# Mutating a minibinder against a DUF6318 family protein

The target is a DUF6318 family protein from Promicromonosporaceae.

Target sequence: MPTPSETPEPTPTETGPAKPERPAAMDRDDAEGAAAAAEYFLELYPYVMATGDTVEWEAMSHAECGYCSGSLENANWLVETQSVFTGGATTTEVLHNYSRDEATGIYPVDLRSTQESILVVDEAGETVEQVDEDVLDVRVEVGRNAGIWVIVEVVPLSEVGA

Starting binder: VRRLRRSDKKLIEFLYNFFKTNPRGKEVFKEHEEEIKELYRLFKENKEDEEIAREIRREFLRLFFKYVFRFGLRRR

Modelled complex:
Amino acid sequence: MPTPSETPEPTPTETGPAKPERPAAMDRDDAEGAAAAAEYFLELYPYVMATGDTVEWEAMSHAECGYCSGSLENANWLVETQSVFTGGATTTEVLHNYSRDEATGIYPVDLRSTQESILVVDEAGETVEQVDEDVLDVRVEVGRNAGIWVIVEVVPLSEVGA
Amino acid sequence: VRRLRRSDKKLIEFLYNFFKTNPRGKEVFKEHEEEIKELYRLFKENKEDEEIAREIRREFLRLFFKYVFRFGLRRR
């Protein structure tokens, strides 16, 4: 049997998706950094739901962010109901990257979010919900606190400027 | 299996209480009261029937994920 020269040893199967990596662009202290943070945060959502690992989500959540706290509540409910969330892989496209709002210090970022279909199964493996792929345009309000990007709110873009 | 059976009963009680007390759950309870009460009554009358408990758990979970759980900013 030939030994593959660079073959990694079989790794124990890990459950759940891989944690998204922080993009290097988040190190920037400008609108590009804010946009990178917004995209990263949205990409974290299916990871958090699938794994219950809320550490990064909590670290990036502003105390007044209703979307952020509502998503944490969802993650807790999945644990309490012993349900498994799969799918929902998220990709984003920056639609508009605004300059920092001088009055608030907030960077508004408009994103188009494409989220793959989601399947939720119970502990016995039976389907309890399925939702189709969805595309939604959102406004993400990004703040900066002591060198850390925080998400102040996420809302559907259709609700902005009413 | 013993863990699965105990999990079913605990989850049914959790979801019934959630529908009666949680603000989001109360909205669902208001709109589906007869179904939720009937499912719980059947559970209470058949507590030792594992198949019935499993079916009732699944129906409560379907109501929960259909009407309470938010899939991000999606519209239902």
């Amino acid at each position: 049997m030939p030994t593959p020269s660079e073959t990694p040893e079989p790794t124990p199967t890990e459950t759940g998706p891989a944690k998204p990596e922080r993009p290097a662009a988040m190190d920037r202290d400008d609108a590009e950094g804010a946009a990178a943070a917004a995209e990263y945060f949205l990409e974290l959502y299916p990871y958090v739901m699938a794994t219950g690992d809320t550490v990064e989500w909590e670290a990036m959540s502003h105390a007044e962010c209703g979307y952020c706290s509502g998503s944490l509540e969802n993650a807790n409910w999945l644990v309490e109901t012993q349900s498994v969330f799969t799918g929902g892989a998220t990709t984003t496209e920056v639609l508009h990257n605004y300059s920092r709002d001088e009055a608030t210090g907030i960077y508004p970022v408009d994103l188009r979010s494409t989220q793959e279909s989601i399947l939720v199964v119970d502990e016995a493996g039976e389907t309890v919900e399925q939702v189709d792929e969805d595309v939604l345009d959102v406004r993400v309000e990004v703040g900066r606190n002591a060198g850390i990007w925080v998400i102040v709110e996420v809302v559907p873009l259709s609700e902005v400027g009413a | 299996v013993r863990r699965l059976r105990r999990s079913d009963k605990k989850l049914i009680e959790f979801l019934y209480n959630f529908f009666k007390t949680n603000p989001r759950g109360k909205e669902v309870f208001k709109e589906h009261e007869e179904e939720i009460k009937e499912l719980y009554r059947l559970f209470k009358e058949n507590k030792e029937d594992e198949e019935i408990a499993r079916e009732i758990r699944r129906e409560f979970l379907r109501l929960f994920f259909k009407y309470v759980f938010r899939f991000g900013l999606r519209r239902r």

All structures and binding effects described here are predicted, and none has been measured.

## 1. L61F

L61F gives a much worse predicted binder. L61, on the binder's third helix, packs against target T81 and V128. With phenylalanine there, no reliable complex emerges, perhaps because the ring is too bulky.

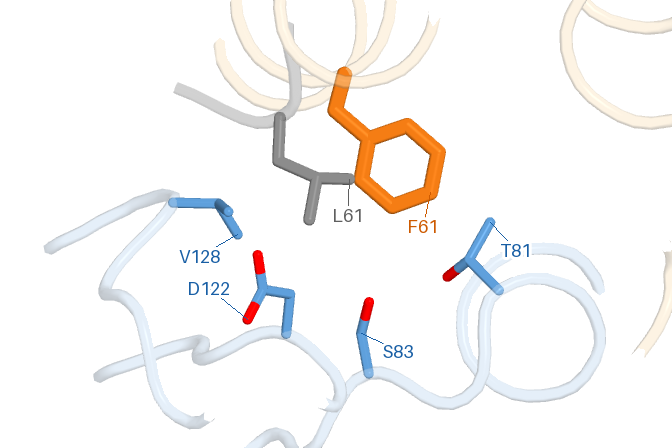
L61F near target T81 and V128, with the old side chain gray, the new one orange and target residues blue. Each close-up shows one of several predicted models, with close polar atoms joined by dashes; the description keeps to bonds found in a majority of the models.

## 2. R3H, F18I, N22H, R62K

Once R3H, F18I, N22H and R62K are adopted, the binder is predicted to bind more tightly. Binder H22 now reaches target W77, which I18 still touches from the first helix. K62 keeps arginine's packing on target V128, while H3 gives up a salt bridge to target E123. Extra cover for the tryptophan may help, though no mutation is isolated. All four carry forward.

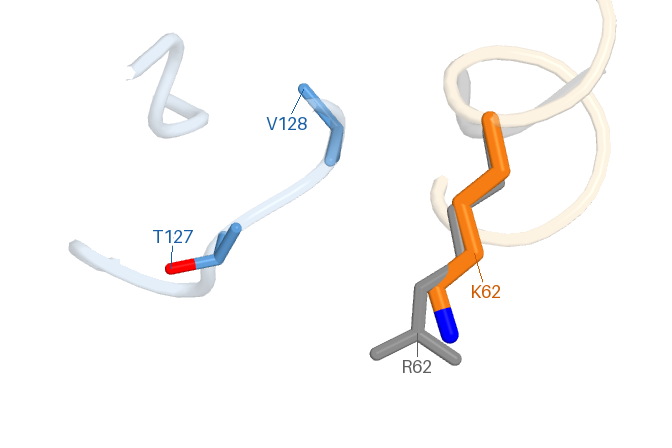
R62K beside target T127 and V128.

## 3. R57F

When R57F enters the running best, predicted binding declines sharply. Binder R57, on the third helix, forms salt bridges with target D122 and E123. Phenylalanine cannot pair with those carboxylates, which may be why no credible binding mode is found.

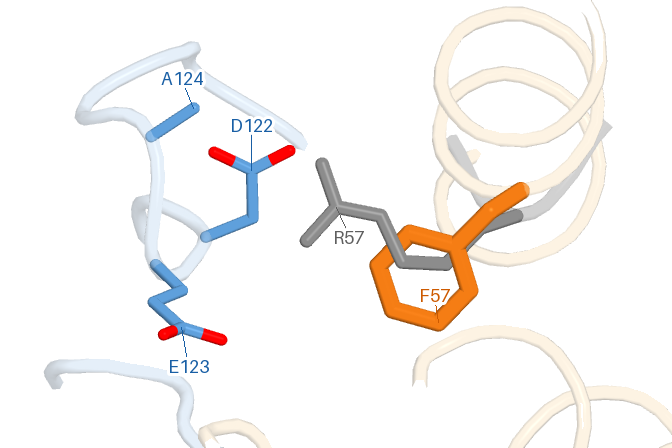
R57F, laid onto the earlier pose, near target D122 and E123.

## 4. F71Y

F71Y yields a better predicted binder and becomes the running best. In the binder's C-terminal loop, the ring still lies on target I118, V120, E129 and V131. It leaves target F85, which binder F69 picks up, and binder R74 regains target D134. The hydroxyl has no evident hydrogen-bond partner, so the contacts only partly explain the gain.

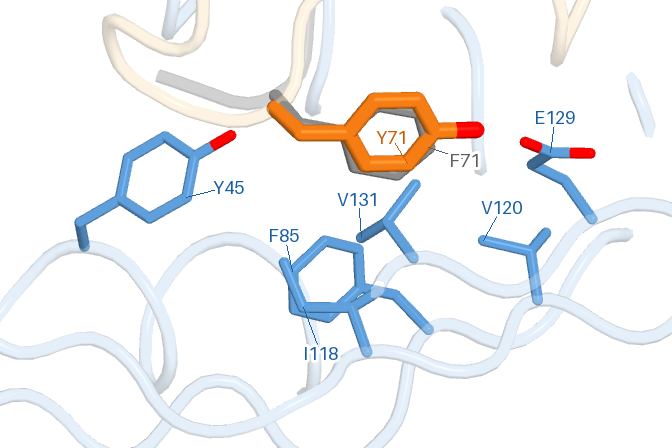
F71Y among target F85, I118, V120, E129 and V131.

## 5. F64A, F69A, R74K, R76Y

With F64A, F69A, R74K and R76Y, modelled binding is far looser. Binder A64 still touches target W77, but A69 abandons target N74, L78 and F85. Binder K74 loses arginine's hydrogen bonds to target Q115, E116 and D132. Y76's new contact with target G66 seems poor compensation.

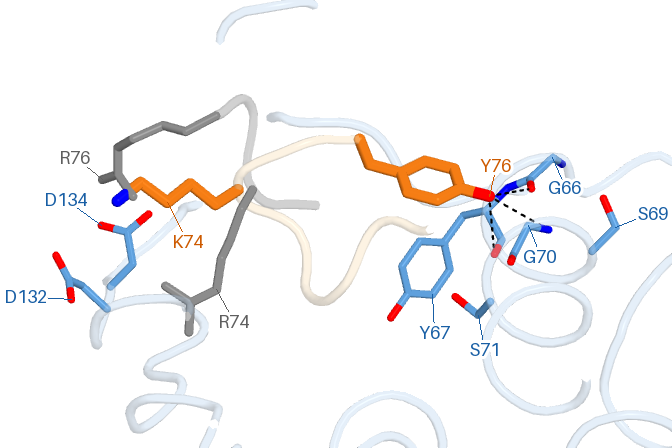
R74K and R76Y, with target G66, D132 and D134.

## 6. F65L, V68L

Introducing F65L and V68L greatly weakens predicted binding. Binder F65, late in the third helix, spans target L78, S83, V120 and V128; leucine reaches only V128. Binder position 68 trades target W77 for N74. An underfilled, largely hydrophobic patch is a plausible cause, though the two effects are not separated.

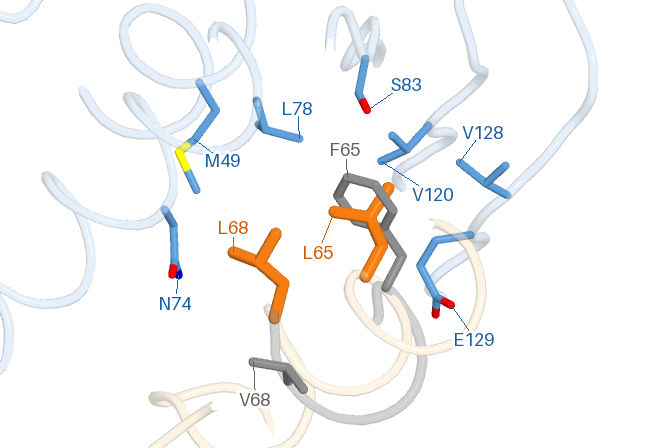
F65L and V68L, with target N74, L78, V120 and V128.

## 7. L61E, K66I, R70M, Y71F

The combination L61E, K66I, R70M and Y71F is predicted to be a much worse binder, with no dependable placement on the target. Y71F undoes an earlier gain, and L61E puts a charge where leucine met target T81 and V128. Both are suspects, but the other two mutations may contribute.

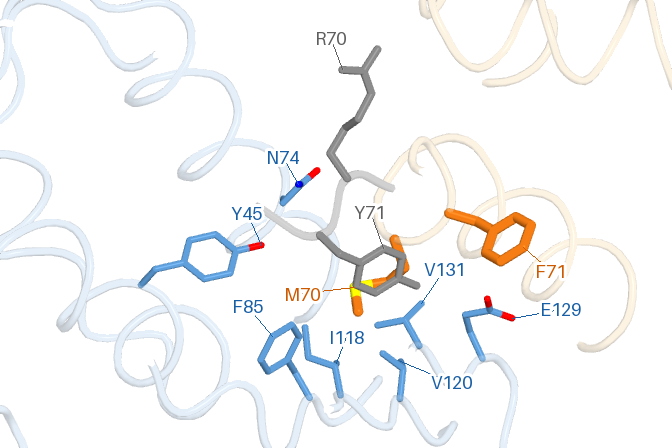
Y71F and R70M, laid onto the earlier pose, near target Y45, N74 and I118.

## 8. H22G, F69Q, R74M, R75H

After H22G, F69Q, R74M and R75H, the binder is expected to hold far more loosely, and its position becomes uncertain. The mutations remove the binder's histidine beside target W77, its ring against target L78 and F85, and the hydrogen-bonding side chain at 74. Any could matter.

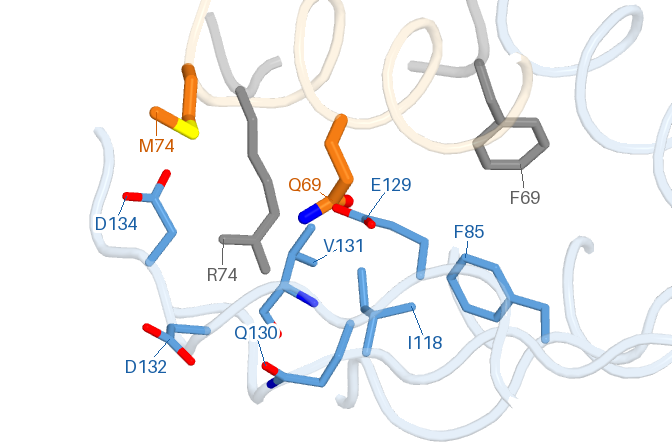
R74M and F69Q, laid onto the earlier pose, near target F85, V131 and D134.

## 9. R57K, V68L

When R57K and V68L are introduced, predicted binding improves, and both stay in the running best. Binder K57 keeps the salt bridge to target E123, though not D122, and L68 packs on target W77. Binder R6 gains hydrogen bonds to target E80 and Q82. Position 57 apparently accepts either positive residue, and this result points toward F65L as the trouble in variant 6.

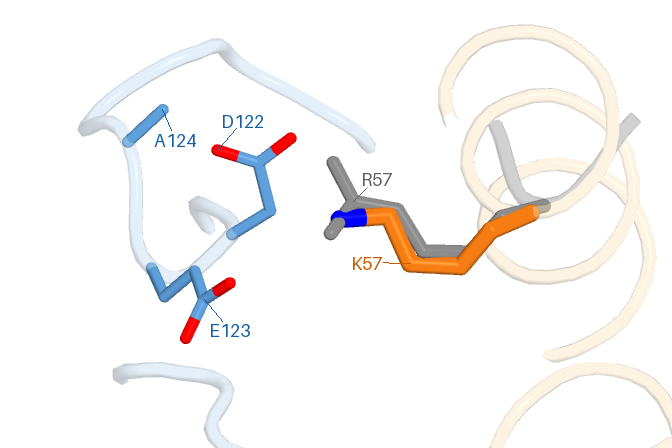
R57K beside target D122 and E123.

## 10. L11Q, L15Q, G72L, R75Q

Together, L11Q, L15Q, G72L and R75Q make a far poorer predicted binder. The first two put polar groups on the binder's first helix near target T81. Binder L72 touches target Y67 but lacks glycine's backbone hydrogen bond to target Y45, and Q75 drops a salt bridge to target E159. The added packing apparently cannot offset these changes.

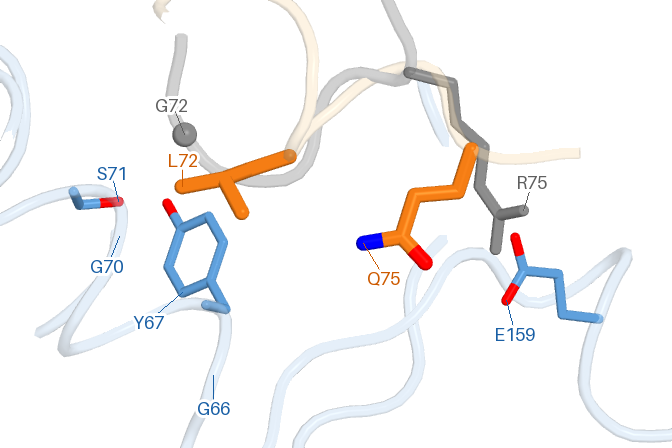
G72L and R75Q, with the old binder laid onto the new pose, near target Y67 and E159.

## 11. R5L, G72V, L73I, R74L

Once R5L, G72V, L73I and R74L are in place, modelled binding is much looser. Binder L73 nestles among target Y67, L136, V138, V154 and V155, whereas isoleucine only grazes L136. Binder L74 loses arginine's hydrogen bonds, V72 the bond to target Y45, and L5 a salt bridge to target E123. Hydrophobicity alone does not seem to satisfy this surface.

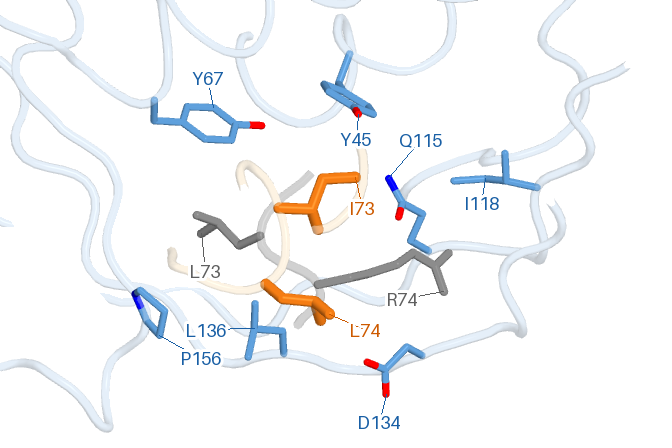
L73I and R74L, with target Y67, Q115, D134 and L136.

## 12. F65L, R75N

With F65L and R75N, predicted binding falls steeply. Binder L65 retains target V120, V128 and E129 but misses L78 and S83, and N75 loses the salt bridge to target E159. Neighbouring binder L68 also slips off target W77. Leucine again looks too small at 65.

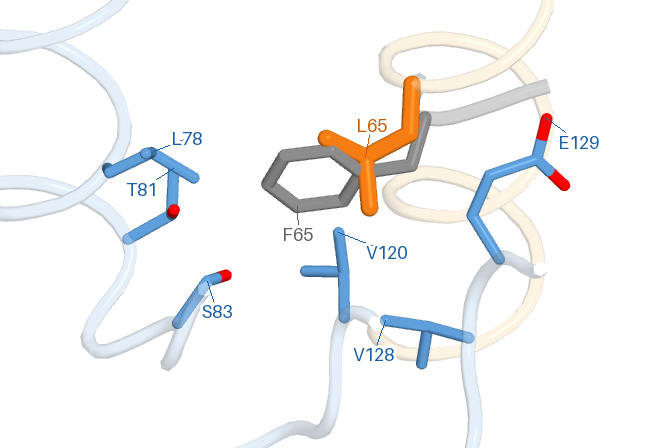
F65L among target L78, S83, V120 and V128.

## 13. K66L

K66L is predicted to be a much worse binder. At the end of the binder's third helix, both side chains merely brush target E129. Yet the binder shifts, and its R6 and R70 lose hydrogen bonds. Lost charge near an acidic surface may contribute, but the local contacts do not explain so large a drop.

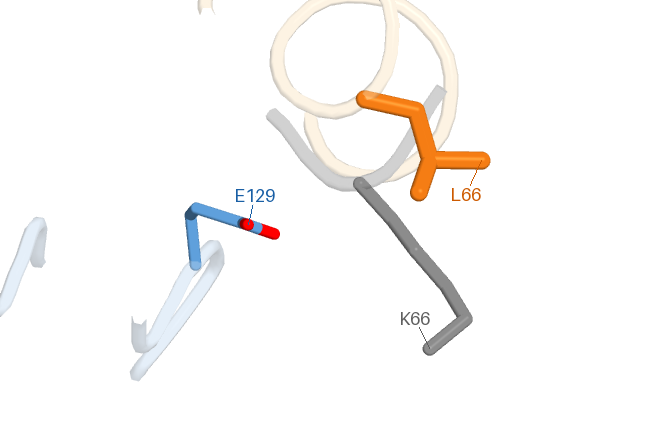
K66L near target E129.

## 14. L11Q, R70F, L73F, R75W

Adopting L11Q, R70F, L73F and R75W loosens predicted binding greatly. Binder F70 loses the backbone hydrogen bonds to target Y45 and N74, and F73 keeps only target L136 and V138. Binder W75 swaps the salt bridge with target E159 for packing on P156. Three new rings may simply fit this loop badly.

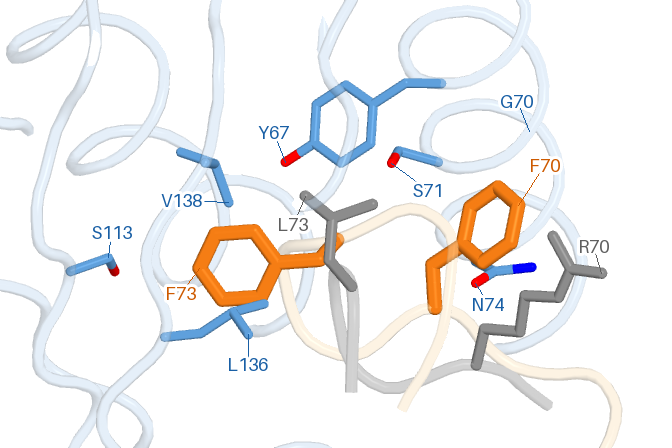
L73F and R70F, with target N74, L136 and V138.

## 15. K66H, R74H

When K66H and R74H are introduced, computed binding declines. Binder H66 hydrogen-bonds to target E129, and H74 to target S113 and D134. However, arginine's bonds to target Q115, E116 and D132 disappear, and binder L73 leaves target L136. The new bonds seem not to repay those losses and the reduced positive charge.

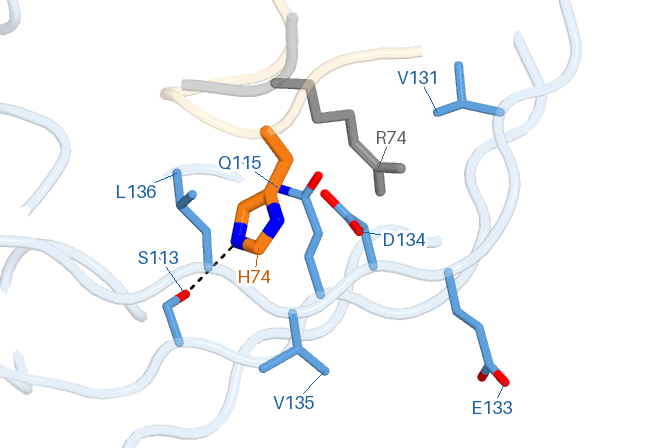
R74H among target S113, Q115, D134 and L136.

## 16. V1I, H3M, F14T, Y71I

The variant with V1I, H3M, F14T and Y71I is a far weaker predicted binder. Binder positions 1 and 3 make no lasting contact either way. T14 loses phenylalanine's packing on target E80 and T81, I71 loses target F85 and V120, and the binder shifts. The two missing rings are the likeliest explanation.

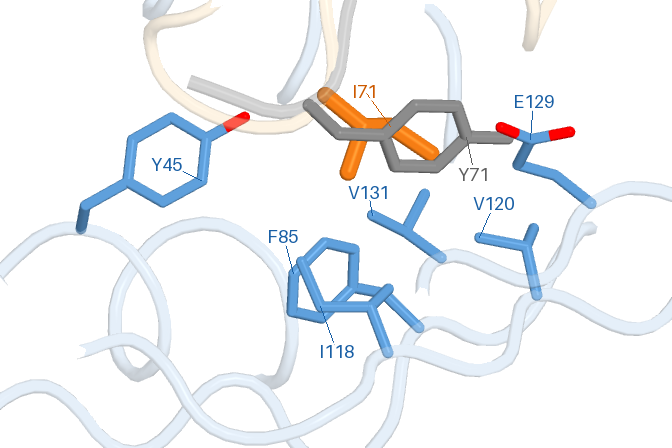
Y71I among target F85, I118, V120 and V131.

## 17. F65L, G72Q

With F65L and G72Q adopted, the binder is expected to bind much more loosely. Binder L65 holds only target V128. Q72 still hydrogen-bonds to target Y45, but the binder moves, F69 leaves target L78, and R70 loses both backbone bonds. Either mutation could drive the rearrangement.

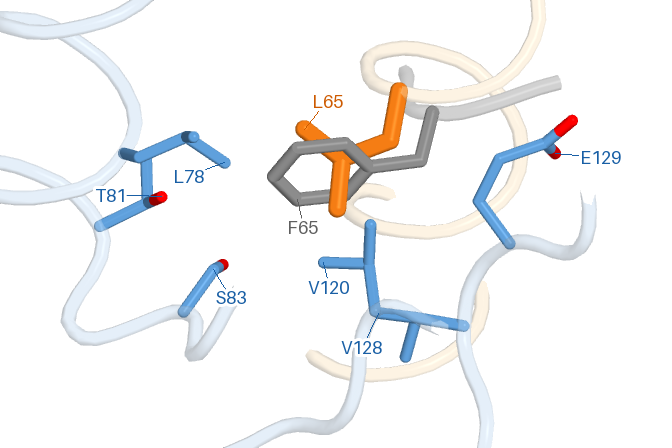
F65L near target L78, V120 and V128.

## 18. K66S, Y71N, L73Y, R75N

When K66S, Y71N, L73Y and R75N are introduced, predicted binding holds about steady, and the running best is unchanged. The binder shifts, losing its packing at 71, its backbone bonds at 70 and 72, and the salt bridge to target E159. Binder Y73 keeps extensive hydrophobic packing and hydrogen-bonds to target S113, while binder R24 bonds to target G70 and N74. These gains may compensate, suggesting another workable arrangement.

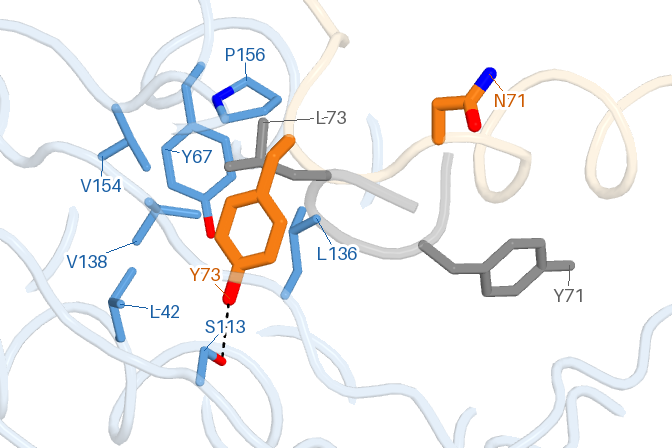
L73Y and Y71N, with target Y67, S113, L136 and V138.

## What the predictions favor

The best design is variant 9, carrying R3H, F18I, N22H, R57K, R62K, V68L and F71Y. Its modelled interface is confident, and its predicted binding is far better than the starting binder's.

Final binder: VRHLRRSDKKLIEFLYNIFKTHPRGKEVFKEHEEEIKELYRLFKENKEDEEIAREIKREFLKLFFKYLFRYGLRRR

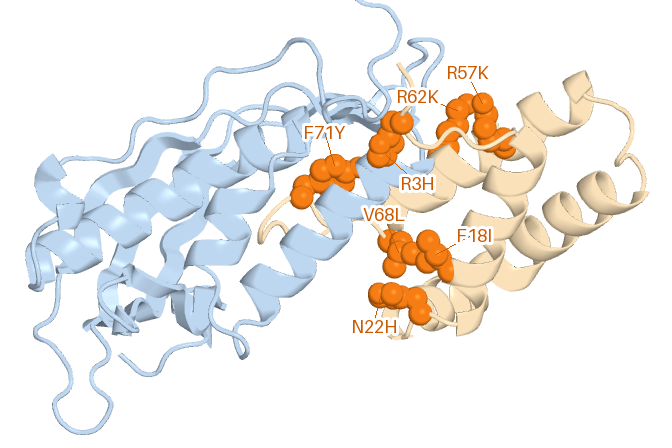
The final complex, with the target pale blue, the binder pale orange and mutated side chains as orange spheres.

The predictions favor a hydrophobic centre: binder L61 against target T81, F65 across target L78, V120 and V128, and F69 against target L78 and F85. Binder I18, H22, F64 and L68 surround target W77, while L11 and F14 cover target T81.

In the binder's C-terminal loop, they favor tyrosine over phenylalanine at 71, glycine at 72 beside target Y45, leucine at 73 against target L136, V138 and V154, and arginine at 74 for hydrogen bonds around target Q115. Tyrosine at 73 is tolerated in one rearranged variant that also lacks the ring at 71. The acidic rim suits positive residues, with binder R5, K57 and R58 facing target D122, E123 and E126, and binder R75 facing target E159.

The clearest things to avoid, each tested alone, are phenylalanine at binder positions 57 or 61 and leucine at 66. Shrinking F65, replacing F69 or R74, and adding a side chain at 72 also consistently accompany weaker predicted binding, though only in combination with other mutations.